The target is a zinc finger CGNR domain-containing protein from Actinomycetes.

Target sequence: MQFRHDNMTGVQLAADLVNLHSGDWSVANVESVLRDHGIRRVEVDGAVATALRRWSARLRTVFVASTVTERCQAVNALLVDGAGSVYLTTHDNFGPHLHFAPDDDDLVGRVMAVTAGGLAIFTVEAEGSRLGACSRRGCPLVFVDTSRTGRRAYCSARCGNTDAVQRHRARTAP

Starting binder sequence: MPDARVSIRTIRTASGREFNVMIIMVRVSDDTVRVVYFLPNGALYLRFIVPIDPDTDEPDPAAVQAATDAFAERLERLR

Computed backbone of the complex, before any changes:
């Protein structure tokens, strides 16, 4: 199964934001992650960083979901919120052909839409699979599984090797 | 219409350029839906409020077409 590259930006951005949340969350690191994924007009101040930190905690719920139903429920909640962060209404027109969103400069709203939308499309295409949290005890990282088999259990080969060594020692310990 | 839906559509502009556009639709009431059009990288992003056709329980097709046309017009200005 081929994954569509045009929706992978949102999925990979979501994973990187979740993993940044578990690590060194700072204005500079948030800006770097957003720019690495091609997000335009990136200007992060403390308020934007705080809002994206809260959003990243919610993105984690999709990766840690243990069933397809739970994952779909998490994605649907994100879609509702990702579409709903709006104000700067114009009072001149409210017809369906003359809607004025706040503006293209709503960085938080853009990141929420890109990540929620990407996760939703990917979840449908992967039939609710291929999003996960690392199986090594104590590792907080999440991942997107683009492997042929779709059976990835660890965020990296290193975590897989560490876990295998720990399991072997536990079986042979007195 | 479900509470939320997302899709990808190819939108062709007047000059013939084609873009893969993501569309999120979220029901906000019995008779309205919020529709968000955006490029996967967030370079262009617009929101619309669209009525639901009470006979079909789907977004009004004319309103959706108007939103699509408005987004395509903005895509044309991306150069």
């Amino acid at each position: 199964m081929q994954f569509r590259h045009d929706n992978m930006t949102g999925v990979q951005l979501a994973a990187d934001l979740v993993n940044l949340h578990s690590g060194d969350w700072s204005v500079a690191n948030v800006e770097s992650v957003l720019r690495d994924h091609g997000i335009r007009r990136v200007e992060v101040d403390g308020a934007v960083a705080t809002a994206l930190r809260r959003w990243s905690a919610r993105l984690r719920t999709v990766f840690v979901a243990s069933t397809v139903t739970e994952r779909c429920q998490a994605v649907n909640a994100l879609l509702v919120d990702g579409a709903g962060s709006v104000y700067l209404t114009t009072h001149d027109n409210f017809g369906p052909h003359l809607h004025f969103a706040p503006d293209d400069d709503d960085l938080v709203g853009r990141v929420m839409a890109v990540t929620a939308g990407g996760l939703a499309i990917f979840t449908v295409e992967a039939e609710g699979s291929r999003l996960g949290a690392c199986s090594r005890r104590g590792c907080p990282l999440v991942f997107v599984d683009t492997s042929r088999t779709g059976r990835r259990a660890y965020c990296s080969a290193r975590c897989g090797n560490t876990d295998a060594v720990q399991r072997h020692r536990a079986r042979t310990a007195p | 219409m479900p509470d939320a839906r997302v899709s990808i559509r190819t939108i062709r502009t007047a000059s013939g350029r084609e873009f893969n556009v993501m569309i999120i639709m979220v029901r906000v009431s019995d008779d309205t839906v919020r529709v968000v059009y955006f490029l996967p990288n967030g370079a262009l992003y617009l929101r619309f409020i669209v009525p639901i056709d009470p006979d079909t329980d789907e977004p009004d097709p004319a309103a959706v077409q108007a939103a699509t046309d408005a987004f395509a017009e903005r895509l044309e200005r991306l150069r």

All structures here, and all verdicts on whether a swap strengthens, weakens or preserves binding, are computed rather than measured.

The first variant combines Y45L and I49L in the binder's fourth strand, and it ranks far higher than the starting design. Tyr45 lies against the target's Gly109, Arg110 and Ala113, while the smaller Leu45 keeps only Arg110. Leu49 retains the contact with target His99 and adds a backbone-to-backbone hydrogen bond to it, suggesting that the strand seats better. Neither swap can be credited alone, and both carry forward into the reference, the best design so far.

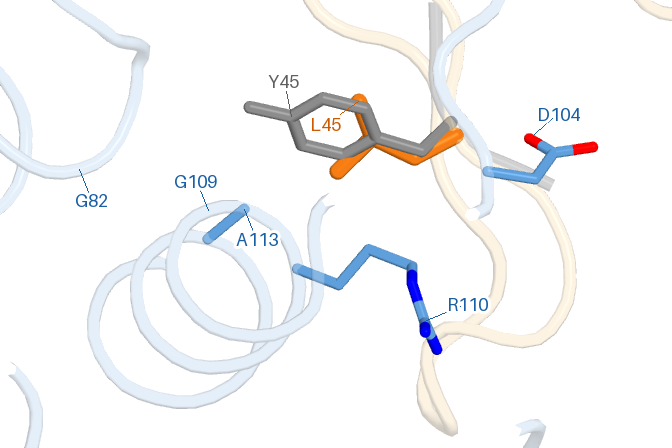
Y45L, with the old side chain gray, the new one orange and target residues blue, including Gly109, Arg110 and Ala113. Dashes in these pictures mark polar contacts in a single prediction; the text follows the consensus of the predictions, so the two can differ.

With L46R, on the same strand, predicted affinity rises. Leu46 rests on target Pro102, whereas Arg46 only grazes Asp103, Asp104 and Asp105. A positive charge plausibly suits this acidic target loop even without close packing. The swap is kept.

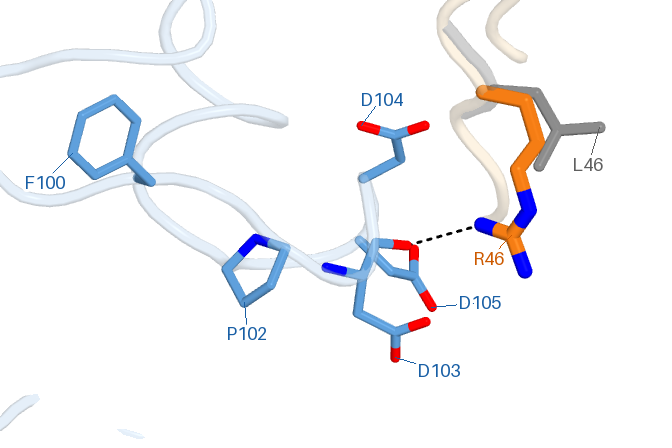
L46R beside target Pro102, Asp103, Asp104 and Asp105.

I24L, in the second strand, is predicted to destabilize the complex. Leucine keeps the contact with target Leu79 and adds Ala83, and the binder's Arg46 and Arg47 gain salt bridges, but binder Val6 loses target Ala120. The differently branched side chain may disturb its neighbours, though the contacts do not clearly explain the drop. Ile24 stays.

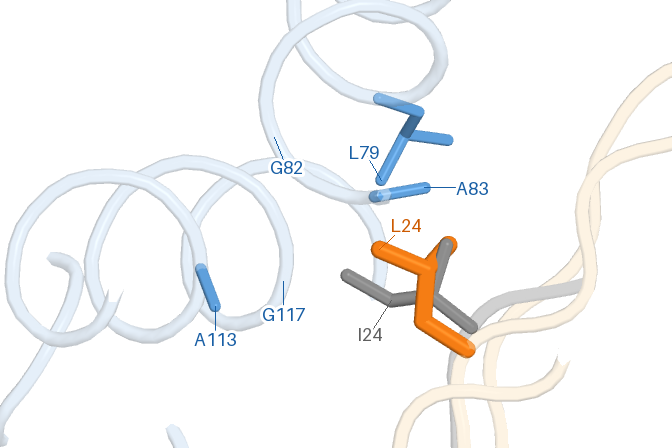
I24L near target Leu79 and Ala83.

Computed binding goes up with R34M, in the third strand. Arg34 touches only target Gly84, while Met34 also reaches Ala83 and Phe100. A flexible, uncharged side chain seems better matched to this largely nonpolar patch. Elsewhere, binder Val6, Arg46 and Arg47 gain contacts too. Met34 joins the reference.

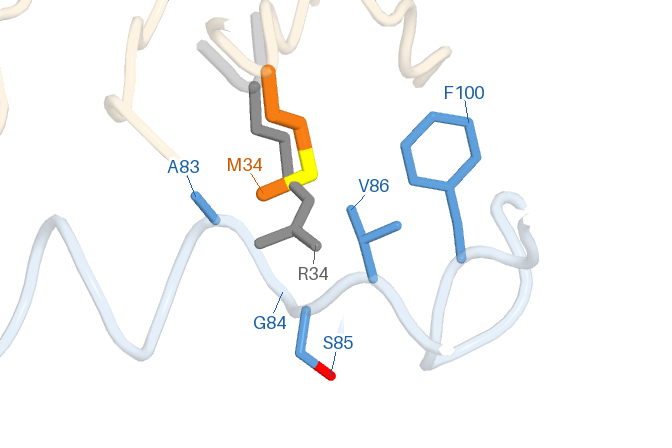
R34M with target Ala83, Gly84 and Phe100.

The L45P variant ranks far lower. In the reference, Leu45 sits against target Asp104 and Arg110; with proline, the binder cannot be placed reliably. Proline lacks a backbone amide hydrogen and restricts the chain's shape, so it probably distorts the fourth strand. The swap is dropped.

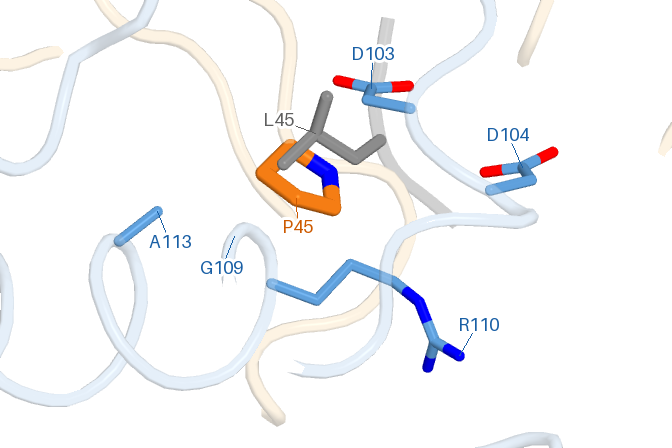
L45P with target Asp104 and Arg110.

Pairing R46Q with L49E makes predicted affinity fall sharply. Gln46 gives up arginine's packing on target Asp104 and its salt bridge to Asp105. Leu49 nestles against target Val86 and Phe100, but Glu49 merely brushes Phe100, and binder Met34 loses its contacts as well. Both the missing positive charge and the new acid at a hydrophobic site could contribute. Neither swap is kept.

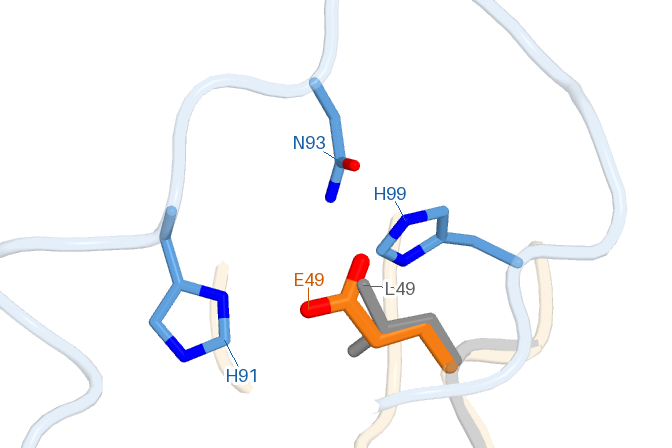
L49E, with the old binder laid onto the new pose, near target His91, Asn93 and His99.

L45V together with R46Q is predicted to destabilize the complex severely. No dependable binding arrangement emerges, so there are no new contacts to inspect. Valine may be too short to replace leucine against target Asp104 and Arg110, and glutamine cannot form the salt bridge to Asp105, but their effects cannot be separated. The reference stands.

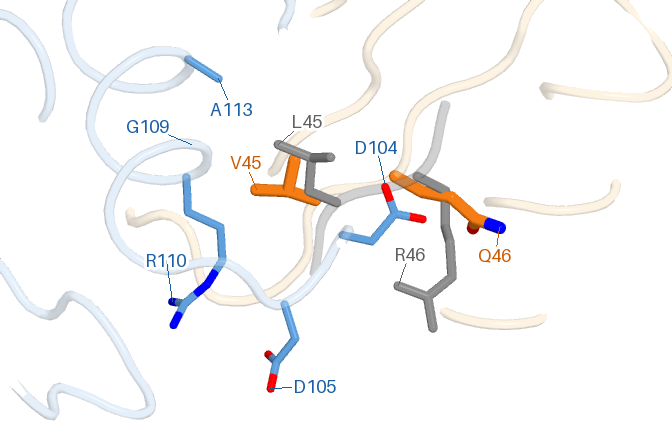
L45V and R46Q with target Asp104, Asp105 and Arg110.

R5E, in the first strand, sends computed binding steeply down. Neither side chain has a consistent partner on the target, and the only contact change is a new hydrogen bond from binder Leu45's backbone to target Asp105. The contacts do not explain this loss; the charge reversal might affect the binder's fold or its longer-range electrostatics. Arg5 is retained.

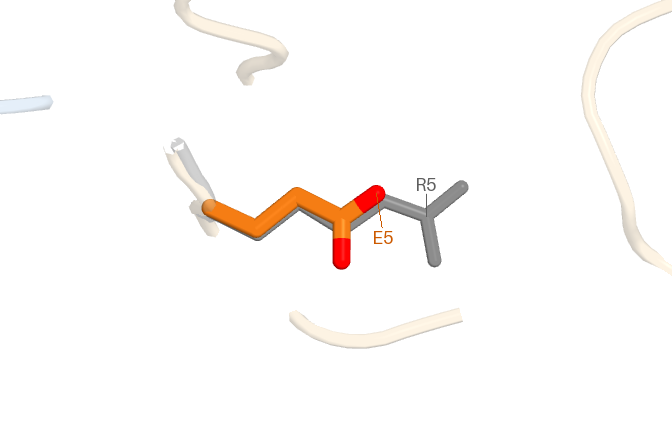
R5E, with no target residue close enough to draw.

A variant carrying V36A, R47L and L49Q ranks far below the reference. Its position on the target is uncertain. In the reference, Val36 covers target Ala83, and Leu49 covers Val86 and Phe100. Arg47 hydrogen-bonds to the target backbone at Ala83 and Pro102, leans on Phe100 and forms a salt bridge with Asp104. Leucine cannot supply those polar bonds, and the other swaps remove hydrophobic surface, so any of them may matter. All are discarded.

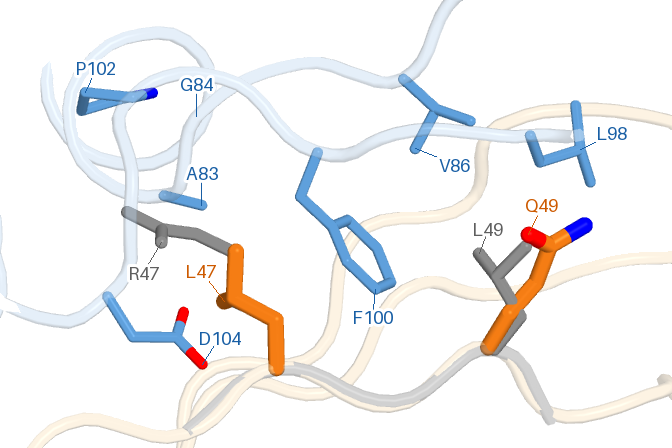
R47L and L49Q, laid onto the earlier design's pose, with target Val86, Phe100, Pro102 and Asp104.

L78V leaves predicted affinity essentially unchanged. This loop position near the binder's C-terminus makes no lasting target contact with either side chain, which fits the neutral result. The reference keeps Leu78.

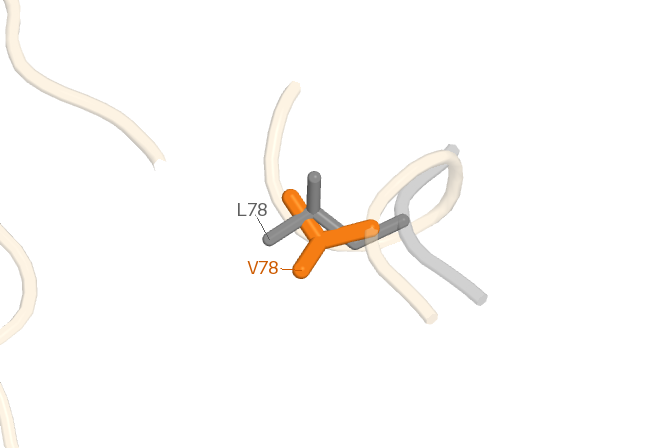
L78V, with no target residue within drawing range.

When I8R accompanies L49E, computed binding goes down markedly. In the first strand, Arg8 preserves isoleucine's contact with target Ile121 and adds a salt bridge to Glu125. Glu49, however, leaves target Val86 and Phe100, and binder Met34 and Pro40 lose contacts too. Both variants containing Glu49 fare badly, which casts suspicion on it, although neither isolates it. The pair is set aside.

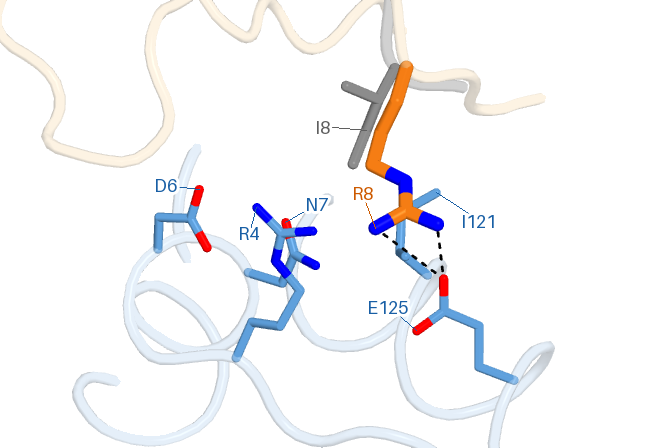
I8R beside target Ile121 and Glu125.

Predicted affinity falls a long way with L45R. Arginine hydrogen-bonds to the target backbone at Asp103, Asp104 and Gly109 and forms a salt bridge with Asp106. Yet leucine's packing on target Arg110 disappears, as do the contacts of binder Val6 with Leu79 and Met34 with Gly84. The new polar bonds may not repay the lost packing and the cost of stripping water from a charge. Leu45 remains.

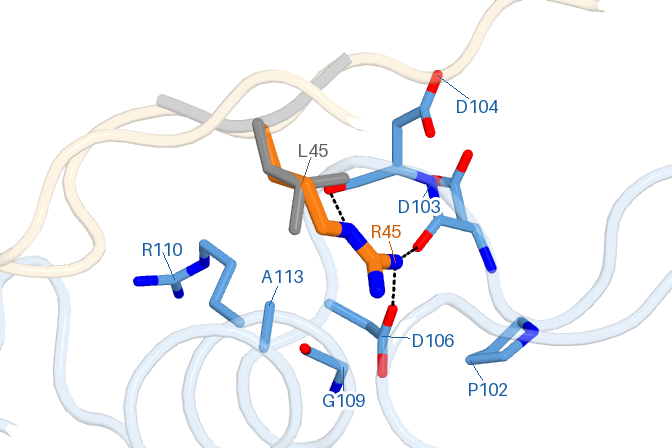
L45R among target Asp103, Asp104, Asp106, Gly109 and Arg110.

The combination of D3R, A4V and Y37F is predicted to stabilize the complex. In the binder's opening loop, Arg3 reaches target Val80, where Asp3 had no steady partner. Ala4, in the first strand, touches only target Leu79, while the larger Val4 also meets Asn76 and Val80. Third-strand position 37 has no persistent target contact before or after. Fuller coverage of this target helix is a likely explanation, though no swap is tested alone. All three enter the reference.

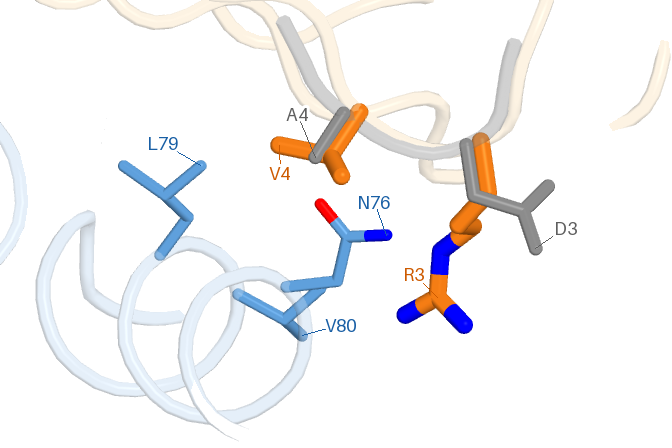
A4V and D3R against target Asn76, Leu79 and Val80.

With V6L, I24E and R47N, the design ranks much lower. It has no trustworthy placement on the target. The reference's Val6 fits against target Leu79, Ala120 and Ile121, and its Ile24 also meets Leu79. Leucine could crowd this hydrophobic patch, glutamate would bring a charge into it, and asparagine lacks the reach and charge of Arg47. None is carried forward.

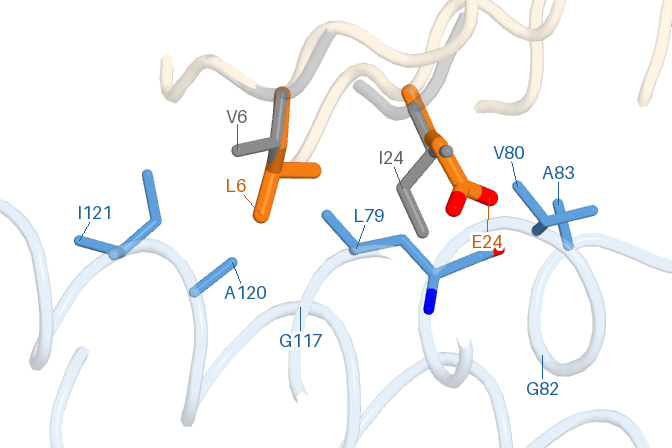
V6L and I24E, laid onto the earlier design's pose, with target Leu79, Ala120 and Ile121.

M34R restores the starting residue, and computed binding drops heavily. Met34 now lies across target Ala83, Gly84, Ser85 and Phe100; arginine only skims the first three. Binder Val4, Leu45 and Arg47 also lose packing, despite some gains elsewhere. This mirrors R34M and supports a preference for nonpolar packing here, so Met34 stays.

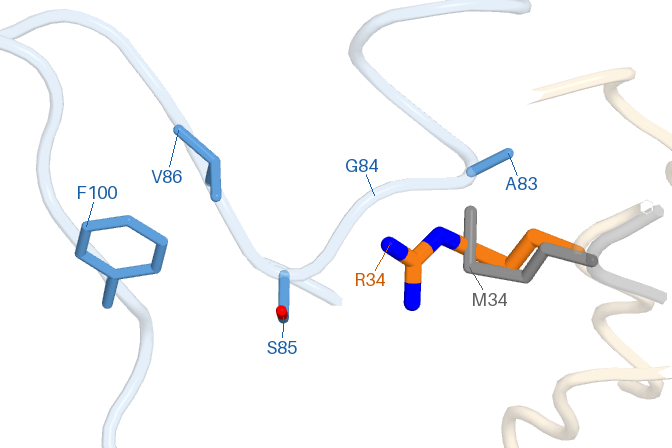
M34R with target Ala83, Gly84, Ser85 and Phe100.

F38R, in the third strand, is predicted to destabilize the complex greatly. Phe38 rests on Ala113 and Val114 in a target helix, whereas the variant finds no reliable pose. That nonpolar surface probably suits an aromatic ring and offers little to a charge. Phe38 is retained.

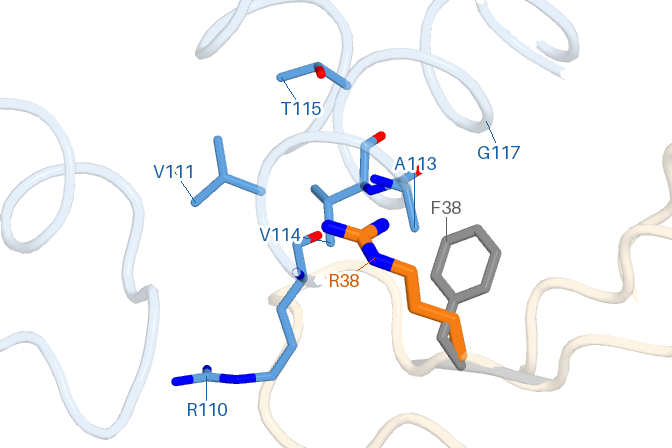
F38R, laid onto the earlier design's pose, near target Ala113 and Val114.

The L49F variant ranks far lower than the reference. Leu49 fits among target Val86, Leu98 and Phe100, but Phe49 holds no stable contact, and binder Met34 and Arg47 both lose Phe100. Hydrophobicity alone appears insufficient: the rigid ring may be too bulky for the site. Leu49 stays.

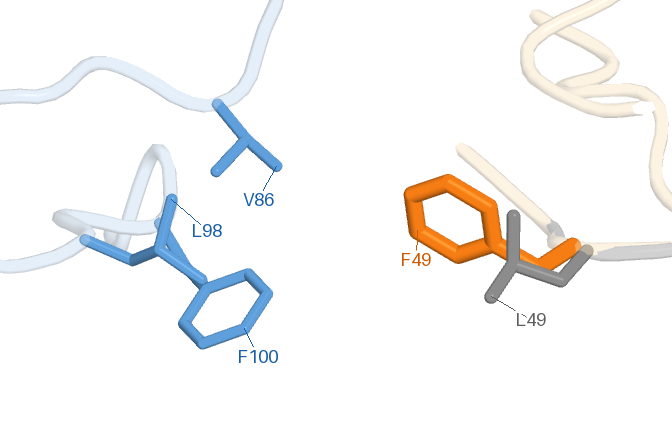
L49F with target Val86, Leu98 and Phe100.

The best design overall carries D3R, A4V, R34M, Y37F, Y45L, L46R and I49L. It ranks far above the start, and its interface is predicted with confidence.

Final binder sequence: MPRVRVSIRTIRTASGREFNVMIIMVRVSDDTVMVVFFLPNGALLRRFLVPIDPDTDEPDPAAVQAATDAFAERLERLR

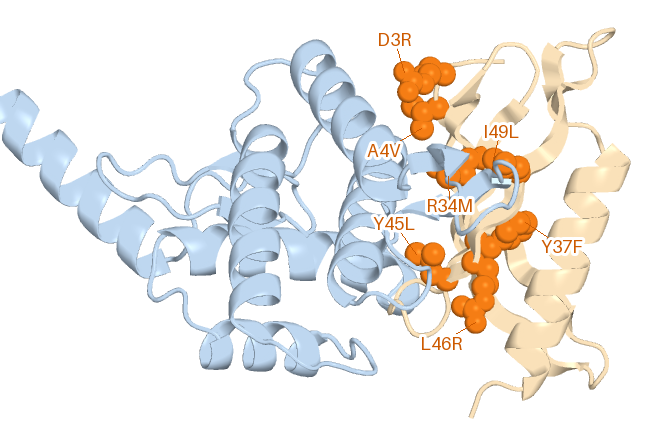
The whole final complex, with the target pale blue, the binder pale orange and side chains that differ from the start as orange spheres.

The predictions favor a binder that lays a nonpolar sheet face over the target's helices. Binder Val4, Val6, Ile24, Val26 and Val36 cover the region of target Leu79, Val80 and Ala83, while binder Met22 meets Gly117 and Ile121, and Phe38 meets Ala113 and Val114. Around target Phe100, they favor a flexible methionine at binder position 34 and a leucine at 49. Beside the target's acidic loop, they favor leucine at 45 and arginines at 46 and 47, which pair with Asp105 and Asp104, although Arg47 is only ever changed alongside other residues.

The predictions argue against arginine at binder positions 34, 38 and 45, proline at 45, and glutamate at 5. Combined swaps suggest avoiding acids at 24 and 49 as well. Shape also matters, since even the hydrophobic swaps I24L and L49F lower computed binding, and extra salt bridges do not reliably make up for lost packing.